# Interface mutations in a minibinder designed against FliT

The starting design was a 75-residue minibinder that rested its second and third helices against a largely helical surface of the flagellar protein FliT from Cyanophyceae. All structures and outcomes described here were computed, and none reflects a measured affinity.

Target sequence: MAKLTDETLTLIFQLLRQLAEGIEDASATEWLLFERYGETERTITELDELQSARERQRISYSRLNSILLTVLEAQPVASNAMLDLLAQAIEQASANLAGSNASIREIKEVWNLSS

Starting binder sequence: SSELEELYEDVAEIFEELKSAGLLRDPVEESAESVVEDGEKLLKKASEGDSSVTEEDMYRMRKRLERLQFFFRQF

Structure prediction before any mutation:
Amino acid sequence: MAKLTDETLTLIFQLLRQLAEGIEDASATEWLLFERYGETERTITELDELQSARERQRISYSRLNSILLTVLEAQPVASNAMLDLLAQAIEQASANLAGSNASIREIKEVWNLSS
Amino acid sequence: SSELEELYEDVAEIFEELKSAGLLRDPVEESAESVVEDGEKLLKKASEGDSSVTEEDMYRMRKRLERLQFFFRQF
Repeated sequence: MAKLTDETLTLIFQLLRQLAEGIEDASATEWLLFERYGETERTITELDELQSARERQRISYSRLNSILLTVLEAQPVASNAMLDLLAQAIEQASANLAGSNASIREIKEVWNLSS
Repeated sequence: SSELEELYEDVAEIFEELKSAGLLRDPVEESAESVVEDGEKLLKKASEGDSSVTEEDMYRMRKRLERLQFFFRQF
């Protein structure tokens, strides 16, 4: 079927939710680390990683959402090229989510932070 | 770049407001002071055409200022 399946649409919204949670987690962790210790030789790498995690997830969210809306608006059906872009956006967002969550978890463990 | 200068001026202004209001804990205030001082020096060198200023220097300063802006936005 040329339209998005219910399964694919559900996957996309689940991924968007996870990205939103990751953005919040990165933001809270960055804030706590900076509030507690500031920017120092010991914290700068972690602060940079948290900032990058927040930014990558924000970009993934925005791109995935924009492509999704374009696909949903396409009539009579989305082109194969647009569906390929959507598939690529899903894969990129999943990879960024996994990498960002791993970085945030590691930093929270090393610095004994909880959010 | 003019975008970096605008970011710098916005951050420096907010920093002075928060500092004068006594709203910053010491580690944050010391860090922000250092970033603002480093930013002023970097931008001055850039405006003078100093060839020692690299794209990496400008990128790193932008990230540091963006972090301060993010943190200061919470007040």

The binder's Val28, Leu68 and Phe71 gathered around FliT Phe34, with Phe71 also reaching the neighbouring Trp31. Binder Pro27 and Ser31 lay where a target helix gives way to a loop, from Tyr37 to Glu39. On the third helix, the binder's Lys63, Arg64 and Arg67 faced an acidic surface formed by FliT Glu39, Asp48 and Glu55. Each mutant was built on and compared with the best design so far, termed the baseline.

## S31L + F71K

Binder Ser31 touched FliT Phe34, Gly38 and Glu39, hydrogen-bonding to the backbone of the last, while Phe71 lay against the target's Trp31, Phe34 and Glu35. With leucine and lysine in their places, computed binding went down sharply. Leu31 lacked the hydrogen bond and Lys71 retained only Phe34, so either mutation could have been responsible.

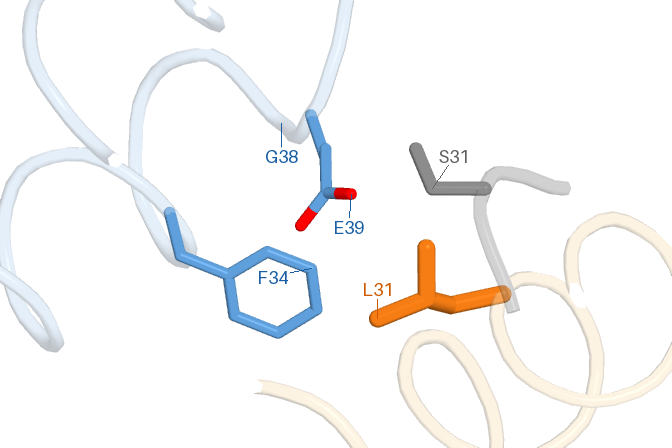
S31L beside FliT Phe34, Gly38 and Glu39, with the old side chain in gray, the new in orange and target residues in blue. Each close-up shows one of several predicted models, with close polar atoms joined by dashes; the text follows the consensus of the predictions, so the two can differ.

## S31M + R67I

Methionine replaced Ser31 at the target loop, and isoleucine replaced Arg67, which formed salt bridges with FliT Glu39 and Asp48, hydrogen-bonded to Gln51 and touched Glu30 and Leu47. The mutant ranked far lower. It could not be placed reliably on the target, plausibly because neither hydrophobic side chain could satisfy the former polar partners.

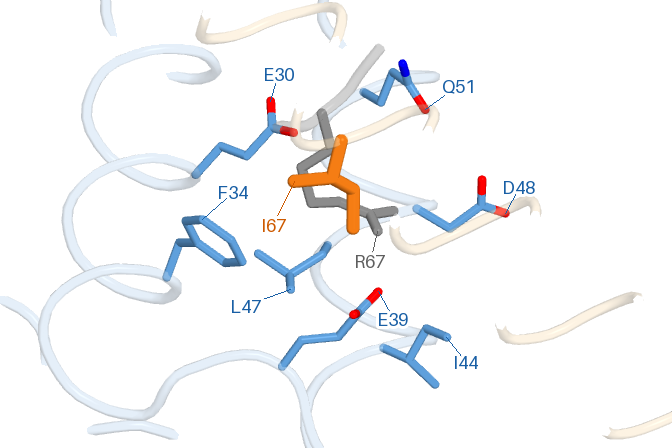
R67I among FliT Glu30, Glu39, Leu47, Asp48 and Gln51.

## P27R

Pro27, on the binder's second helix, touched only FliT Tyr37. Arginine here was predicted to improve binding, and P27R entered the baseline. Arg27 lay along the target's Arg36, Tyr37 and Gly38 and hydrogen-bonded to the Arg36 backbone. The end of a helix exposes carbonyl oxygens, which probably suited a long, positively charged hydrogen-bond donor.

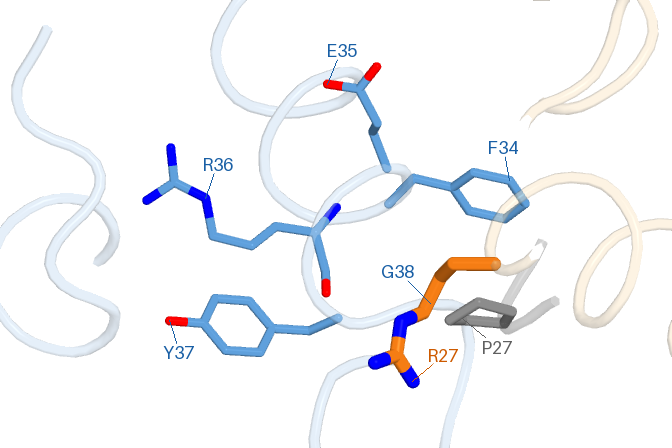
P27R next to FliT Arg36, Tyr37 and Gly38.

## V28L + K63P

In the baseline, Val28 contacted FliT Trp31, Phe34 and Glu35, and Lys63 engaged the target's Gln51 and Glu55. Changing them to leucine and proline was predicted to be very harmful. Leu28 lost Glu35, Pro63 lost the salt bridge to Glu55, and binder Ser31 no longer bonded to the loop. Proline may also have strained the third helix, although the two mutations were not separated.

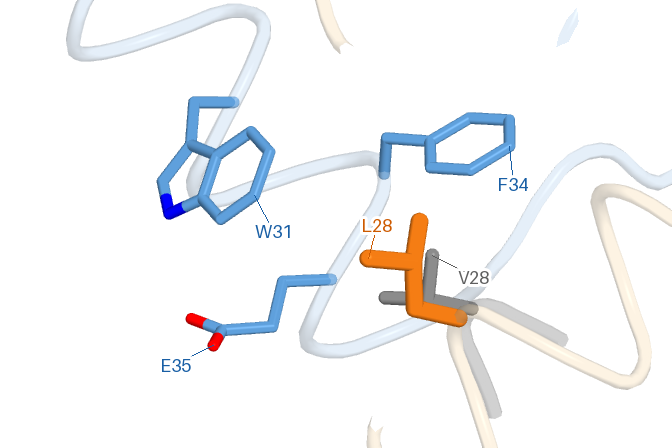
V28L against FliT Trp31, Phe34 and Glu35.

## S31T + R60Q

Threonine replaced Ser31, still bonded to the backbone of FliT Glu39, and glutamine replaced Arg60, which in this baseline paired with FliT Asp48. Computed binding fell steeply. Thr31 touched Phe34 and Glu39 without making the hydrogen bond, Gln60 only grazed Asp48, and binder Lys63 lost its salt bridge. Threonine's added methyl group may have kept its hydroxyl from aligning with the loop.

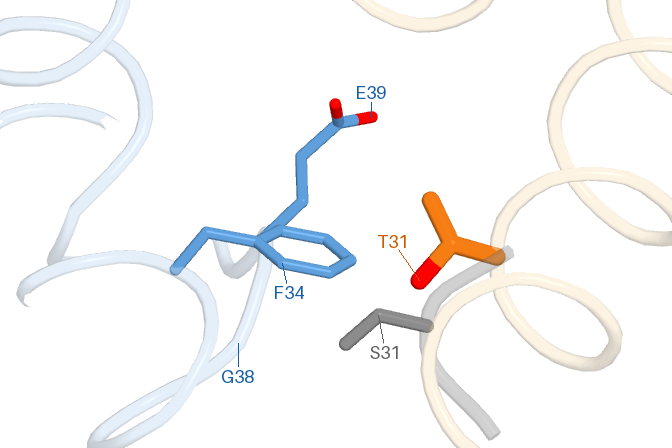
S31T near FliT Phe34, Gly38 and Glu39.

## R25M + F71W

Arg25, in a binder loop, formed a salt bridge with FliT Glu35, while Phe71 now sat against the target's Glu30, Trp31 and Phe34. The combination of methionine and tryptophan ranked far below the baseline. Met25 still touched Glu35 but offered no charge, and Trp71 met FliT Ser27 in place of Phe34. The larger ring perhaps did not fit the space that phenylalanine had occupied.

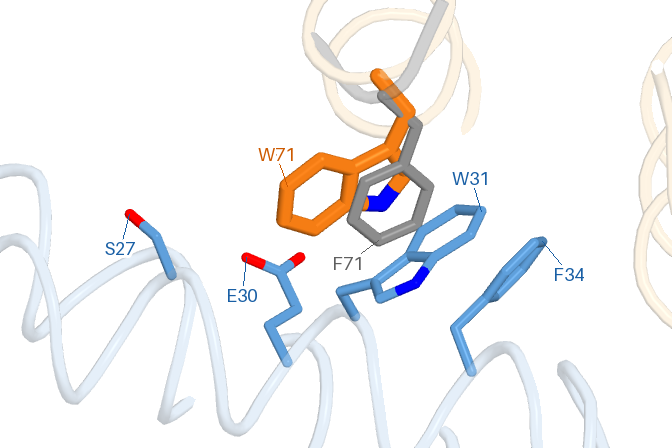
F71W with FliT Ser27, Glu30, Trp31 and Phe34.

## V28I + F71Y

Binder Val28 and Phe71, both in contact with FliT Trp31 and Phe34, were each enlarged slightly. The pair was predicted to impair binding severely. Ile28 lost Trp31, Tyr71 exchanged contact with Glu30 for a hydrogen bond to Glu35, and binder Arg67 lost its salt bridge to Glu30. This suggested that the aromatic patch had little tolerance for extra bulk at one or both positions.

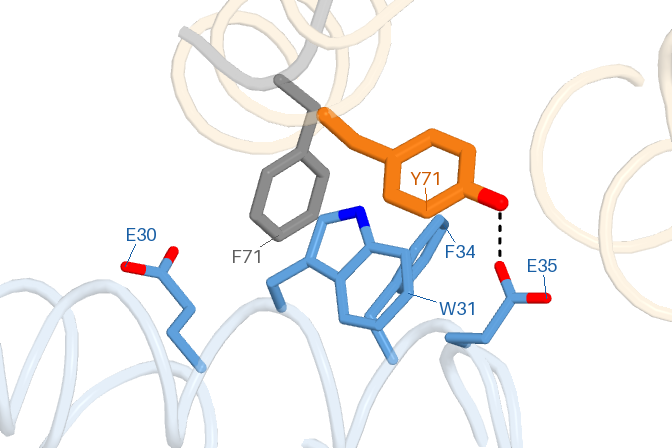
F71Y with FliT Glu30, Trp31, Phe34 and Glu35.

## R60K

Lysine took the place of Arg60, the third-helix partner of FliT Asp48. This mutation was predicted to be harmless, though it brought no gain and was not kept. Lys60 made no lasting contact with the target, implying that the salt bridge had contributed little.

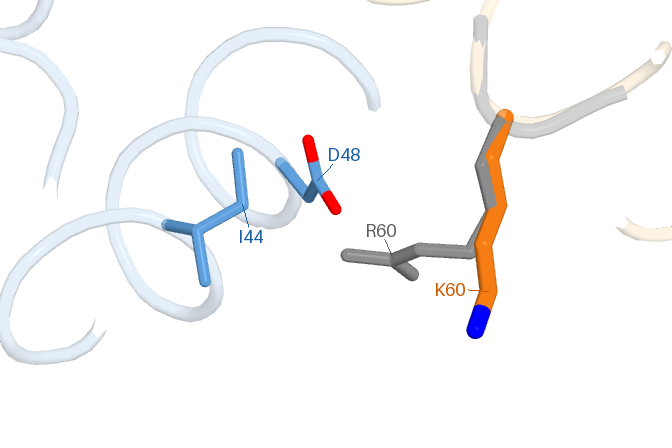
R60K near FliT Ile44 and Asp48.

## R27Q + F71R

Arg27, which ran along FliT Arg36 to Gly38, became glutamine, and Phe71, on the target's aromatic patch, became arginine. Computed binding dropped by a wide margin. Gln27 nevertheless bonded to the backbone of Arg36 and Tyr37, and Arg71 bonded to the Trp31 backbone and paired with Glu35. These polar contacts apparently could not offset the losses, which included Val28's contact with FliT Trp31 and Arg67's salt bridge to FliT Glu30.

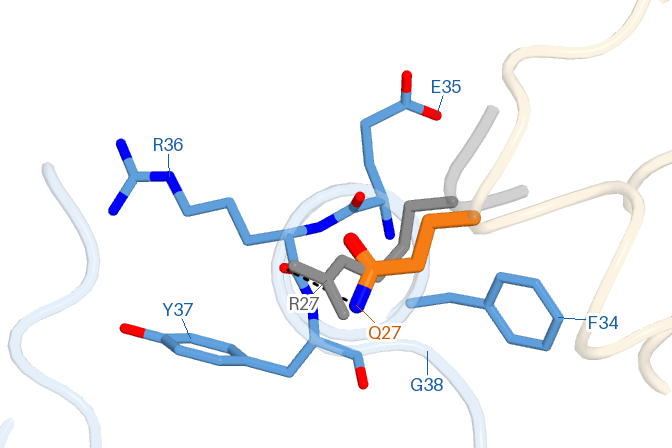
R27Q alongside FliT Arg36, Tyr37 and Gly38.

## K63T + F70Y

Threonine was substituted for Lys63, the partner of FliT Gln51 and Glu55, and tyrosine for Phe70, which leaned on FliT Ser27 and Arg54. The mutant ranked lower. Tyr70 kept both neighbours and added a hydrogen bond to Ser27, whereas Thr63 scarcely reached Asp48 and Gln51. The contacts lost at position 63 were the likelier cause, though this was not tested alone.

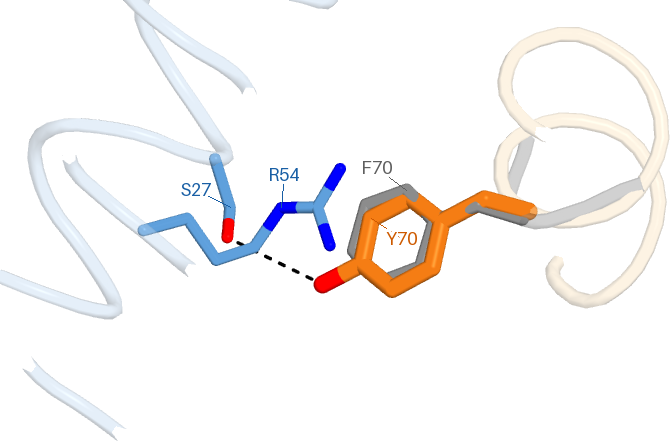
F70Y beside FliT Ser27 and Arg54.

## R25K

The binder's Arg25, paired with FliT Glu35, was exchanged for lysine. Computed binding was essentially unchanged, and the baseline stood. Lys25 preserved both the contact and the salt bridge, as might be expected of another long, basic side chain.

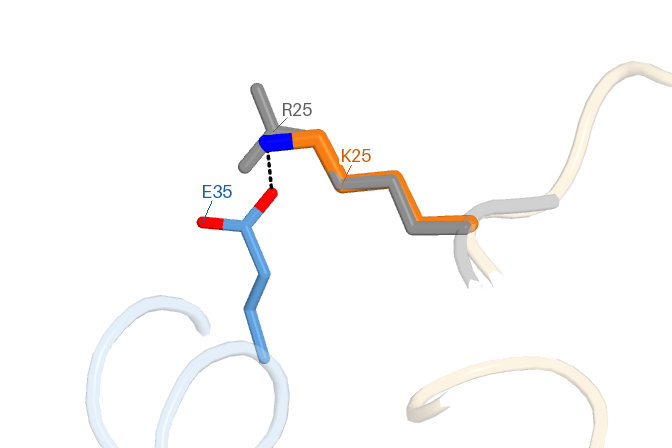
R25K opposite FliT Glu35.

## R27I + S31I

Binder Arg27 and Ser31, which bonded to the target backbone at Arg36 and Glu39 respectively, both became isoleucine. A large loss of predicted binding followed. Ile27 merely brushed FliT Glu35, Ile31 kept only Phe34, and binder Lys63 lost its bonds to Gln51 and Glu55. Without side-chain hydrogen bonds, the second helix was probably less well anchored at the target loop.

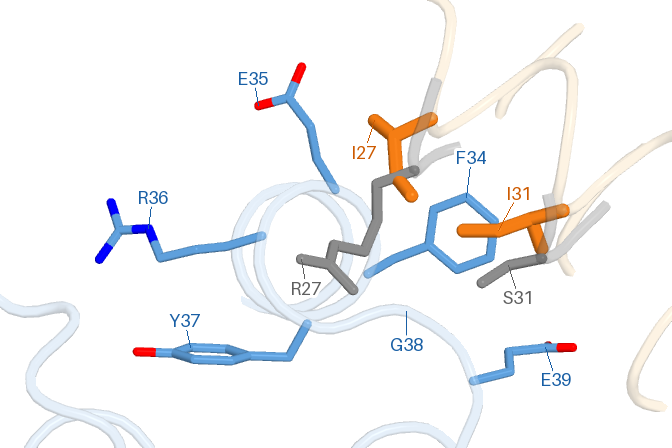
R27I and S31I along FliT Phe34 to Glu39.

## R67T

In this baseline, Arg67 bridged FliT Glu30, Glu39 and Asp48 while contacting Leu47 and Gln51. Threonine in its place was predicted to impair binding greatly. No dependable bound arrangement emerged, presumably because a short, neutral side chain could neither reach nor balance the surrounding carboxylates.

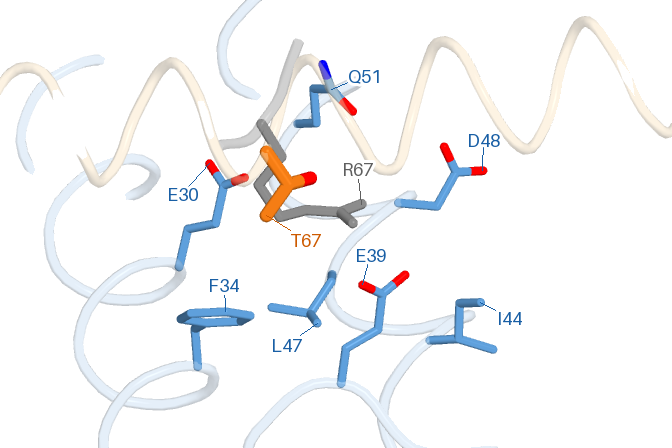
R67T amid FliT Glu30, Glu39, Leu47, Asp48 and Gln51.

## R67K

The same arginine, at the centre of the target's acidic cluster, was changed to lysine. This mutant ranked far below the baseline, and its position on FliT was uncertain. Positive charge alone therefore seemed insufficient. Arginine's broad guanidinium group can donate hydrogen bonds to well-separated partners, which lysine's compact amino group probably could not match.

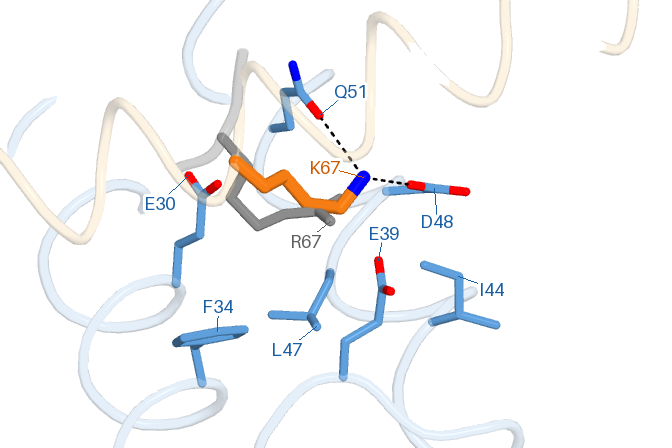
R67K amid FliT Glu30, Glu39, Leu47, Asp48 and Gln51.

## R25S

Binder Arg25, with its salt bridge to FliT Glu35, was shortened to serine. The mutant ranked about level with the baseline, which was retained. Ser25 hardly contacted Glu35, so the ion pair appeared dispensable, as exposed pairs involving flexible loops often are.

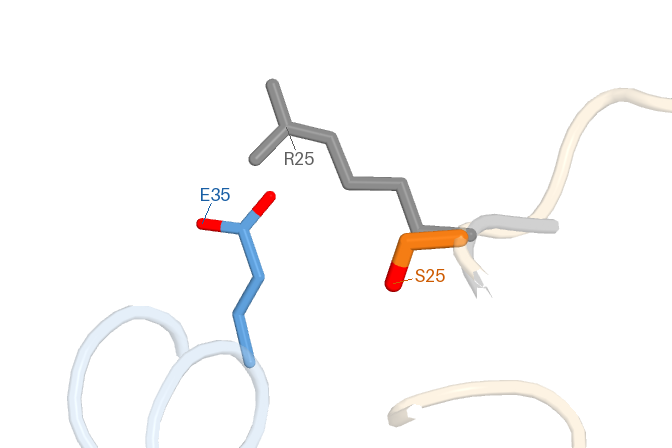
R25S opposite FliT Glu35.

## R60Y + K63L

Tyrosine and leucine replaced Arg60 and Lys63, the respective partners of FliT Asp48 and Glu55. Together they were predicted to be highly harmful. Tyr60 rested on FliT Ile44 and Leu63 kept only its backbone hydrogen bond to Gln51. Since R60K had shed the Asp48 pairing without penalty, the cause may have lain at position 63 or in the overall loss of positive charge.

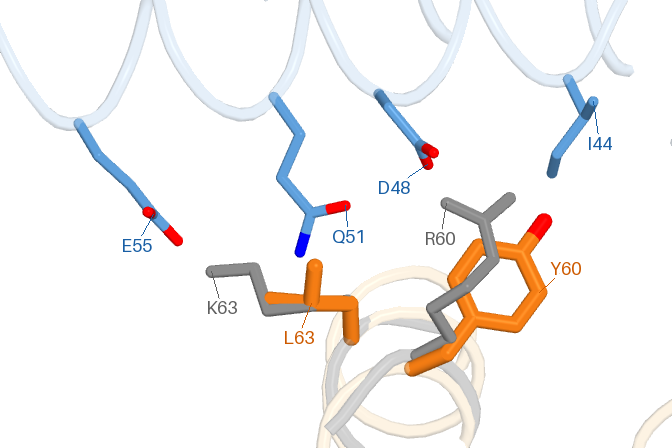
R60Y and K63L facing FliT Ile44, Asp48, Gln51 and Glu55.

## R25S + K63R

Serine again replaced Arg25 beside FliT Glu35, and arginine replaced Lys63, which contacted FliT Gln51 and Glu55. Computed binding went up, and both mutations joined the baseline. Ser25 had no persistent partner. Arg63 kept the lysine's contacts and added a salt bridge to the target's Asp48, along with hydrogen bonds to the Asp48 backbone and to Ser52. Because R25S alone had been neutral, this wider network most likely explained the gain.

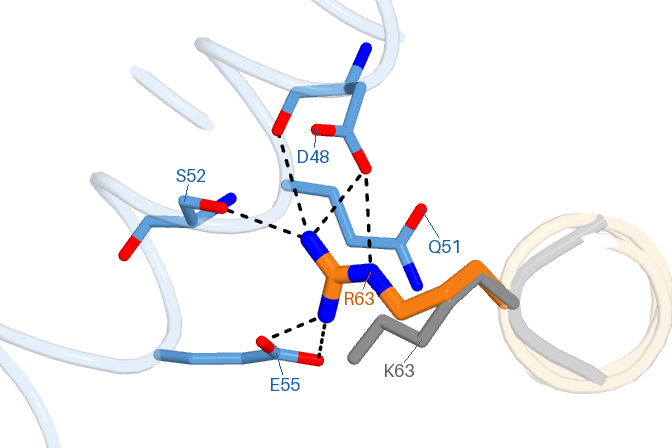
K63R facing FliT Asp48, Gln51, Ser52 and Glu55.

## F70L

Binder Phe70, lying against FliT Ser27 and Arg54, was reduced to leucine. Predicted binding stayed about the same, and the mutation was not carried forward. Leu70 retained Arg54, while binder Gln74 gained contact with FliT Trp31. An aromatic ring thus seemed unnecessary at this position.

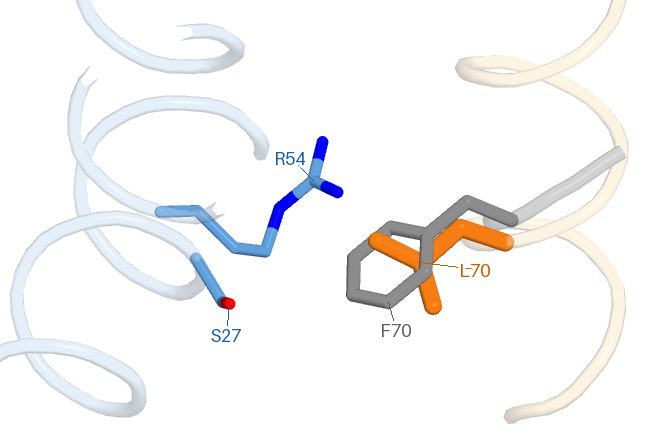
F70L beside FliT Ser27 and Arg54.

## E56F

Glu56, on the binder's third helix, had no stable contact with FliT. Its replacement by phenylalanine was predicted to be harmless but no better, leaving the baseline in place. Phe56 did not engage the target either, so the position probably lay outside the interface.

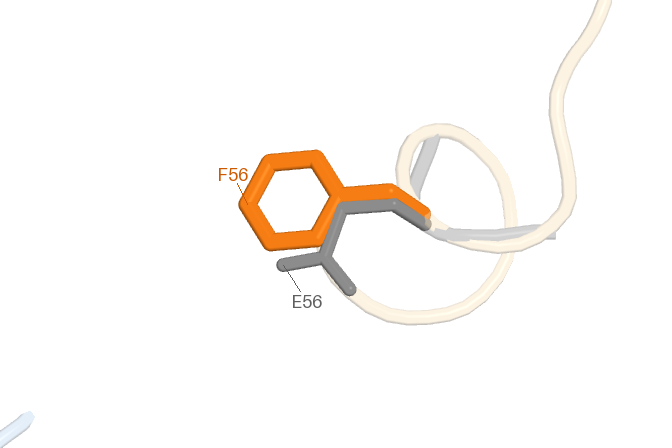
E56F, with no FliT residue near enough to be drawn.

## The final design: R25S + P27R + K63R

The best design carried R25S, P27R and K63R. It ranked far higher than the starting design, and its interface was predicted with confidence.

Final binder sequence: SSELEELYEDVAEIFEELKSAGLLSDRVEESAESVVEDGEKLLKKASEGDSSVTEEDMYRMRRRLERLQFFFRQF

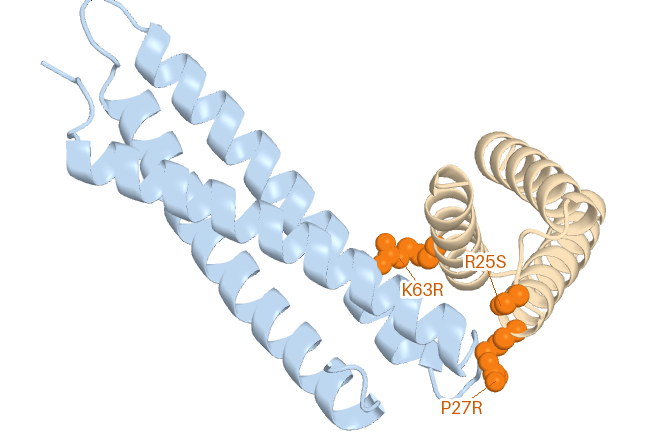
The final complex, with FliT in pale blue, the binder in pale orange and the side chains changed by R25S, P27R and K63R as orange spheres.

The predictions favored a binder that met FliT's acidic surface with arginines. Arg67, finally paired with the target's Glu30 and Glu39, could not be replaced even by lysine. Arginine at binder position 63 spanned FliT Asp48 to Glu55, and Arg64, which was never varied, also paired with Glu39. Where the target helix turned into a loop, the preferred side chains were those that hydrogen-bonded to its backbone, namely arginine at binder position 27 and a small serine at 31.

Around FliT Trp31 and Phe34, the best models kept the binder's Val28 and Phe71, together with the untested Leu68. Every mutant altered at position 28, 31 or 71 ranked far lower, although each carried a second mutation. By contrast, binder positions 25, 56, 60 and 70 accepted the single mutations tried. The predictions thus argued against replacing Arg67, removing the charge at 63, enlarging Ser31, or bringing extra bulk or charge to the aromatic patch, even where doing so offered a new hydrogen bond.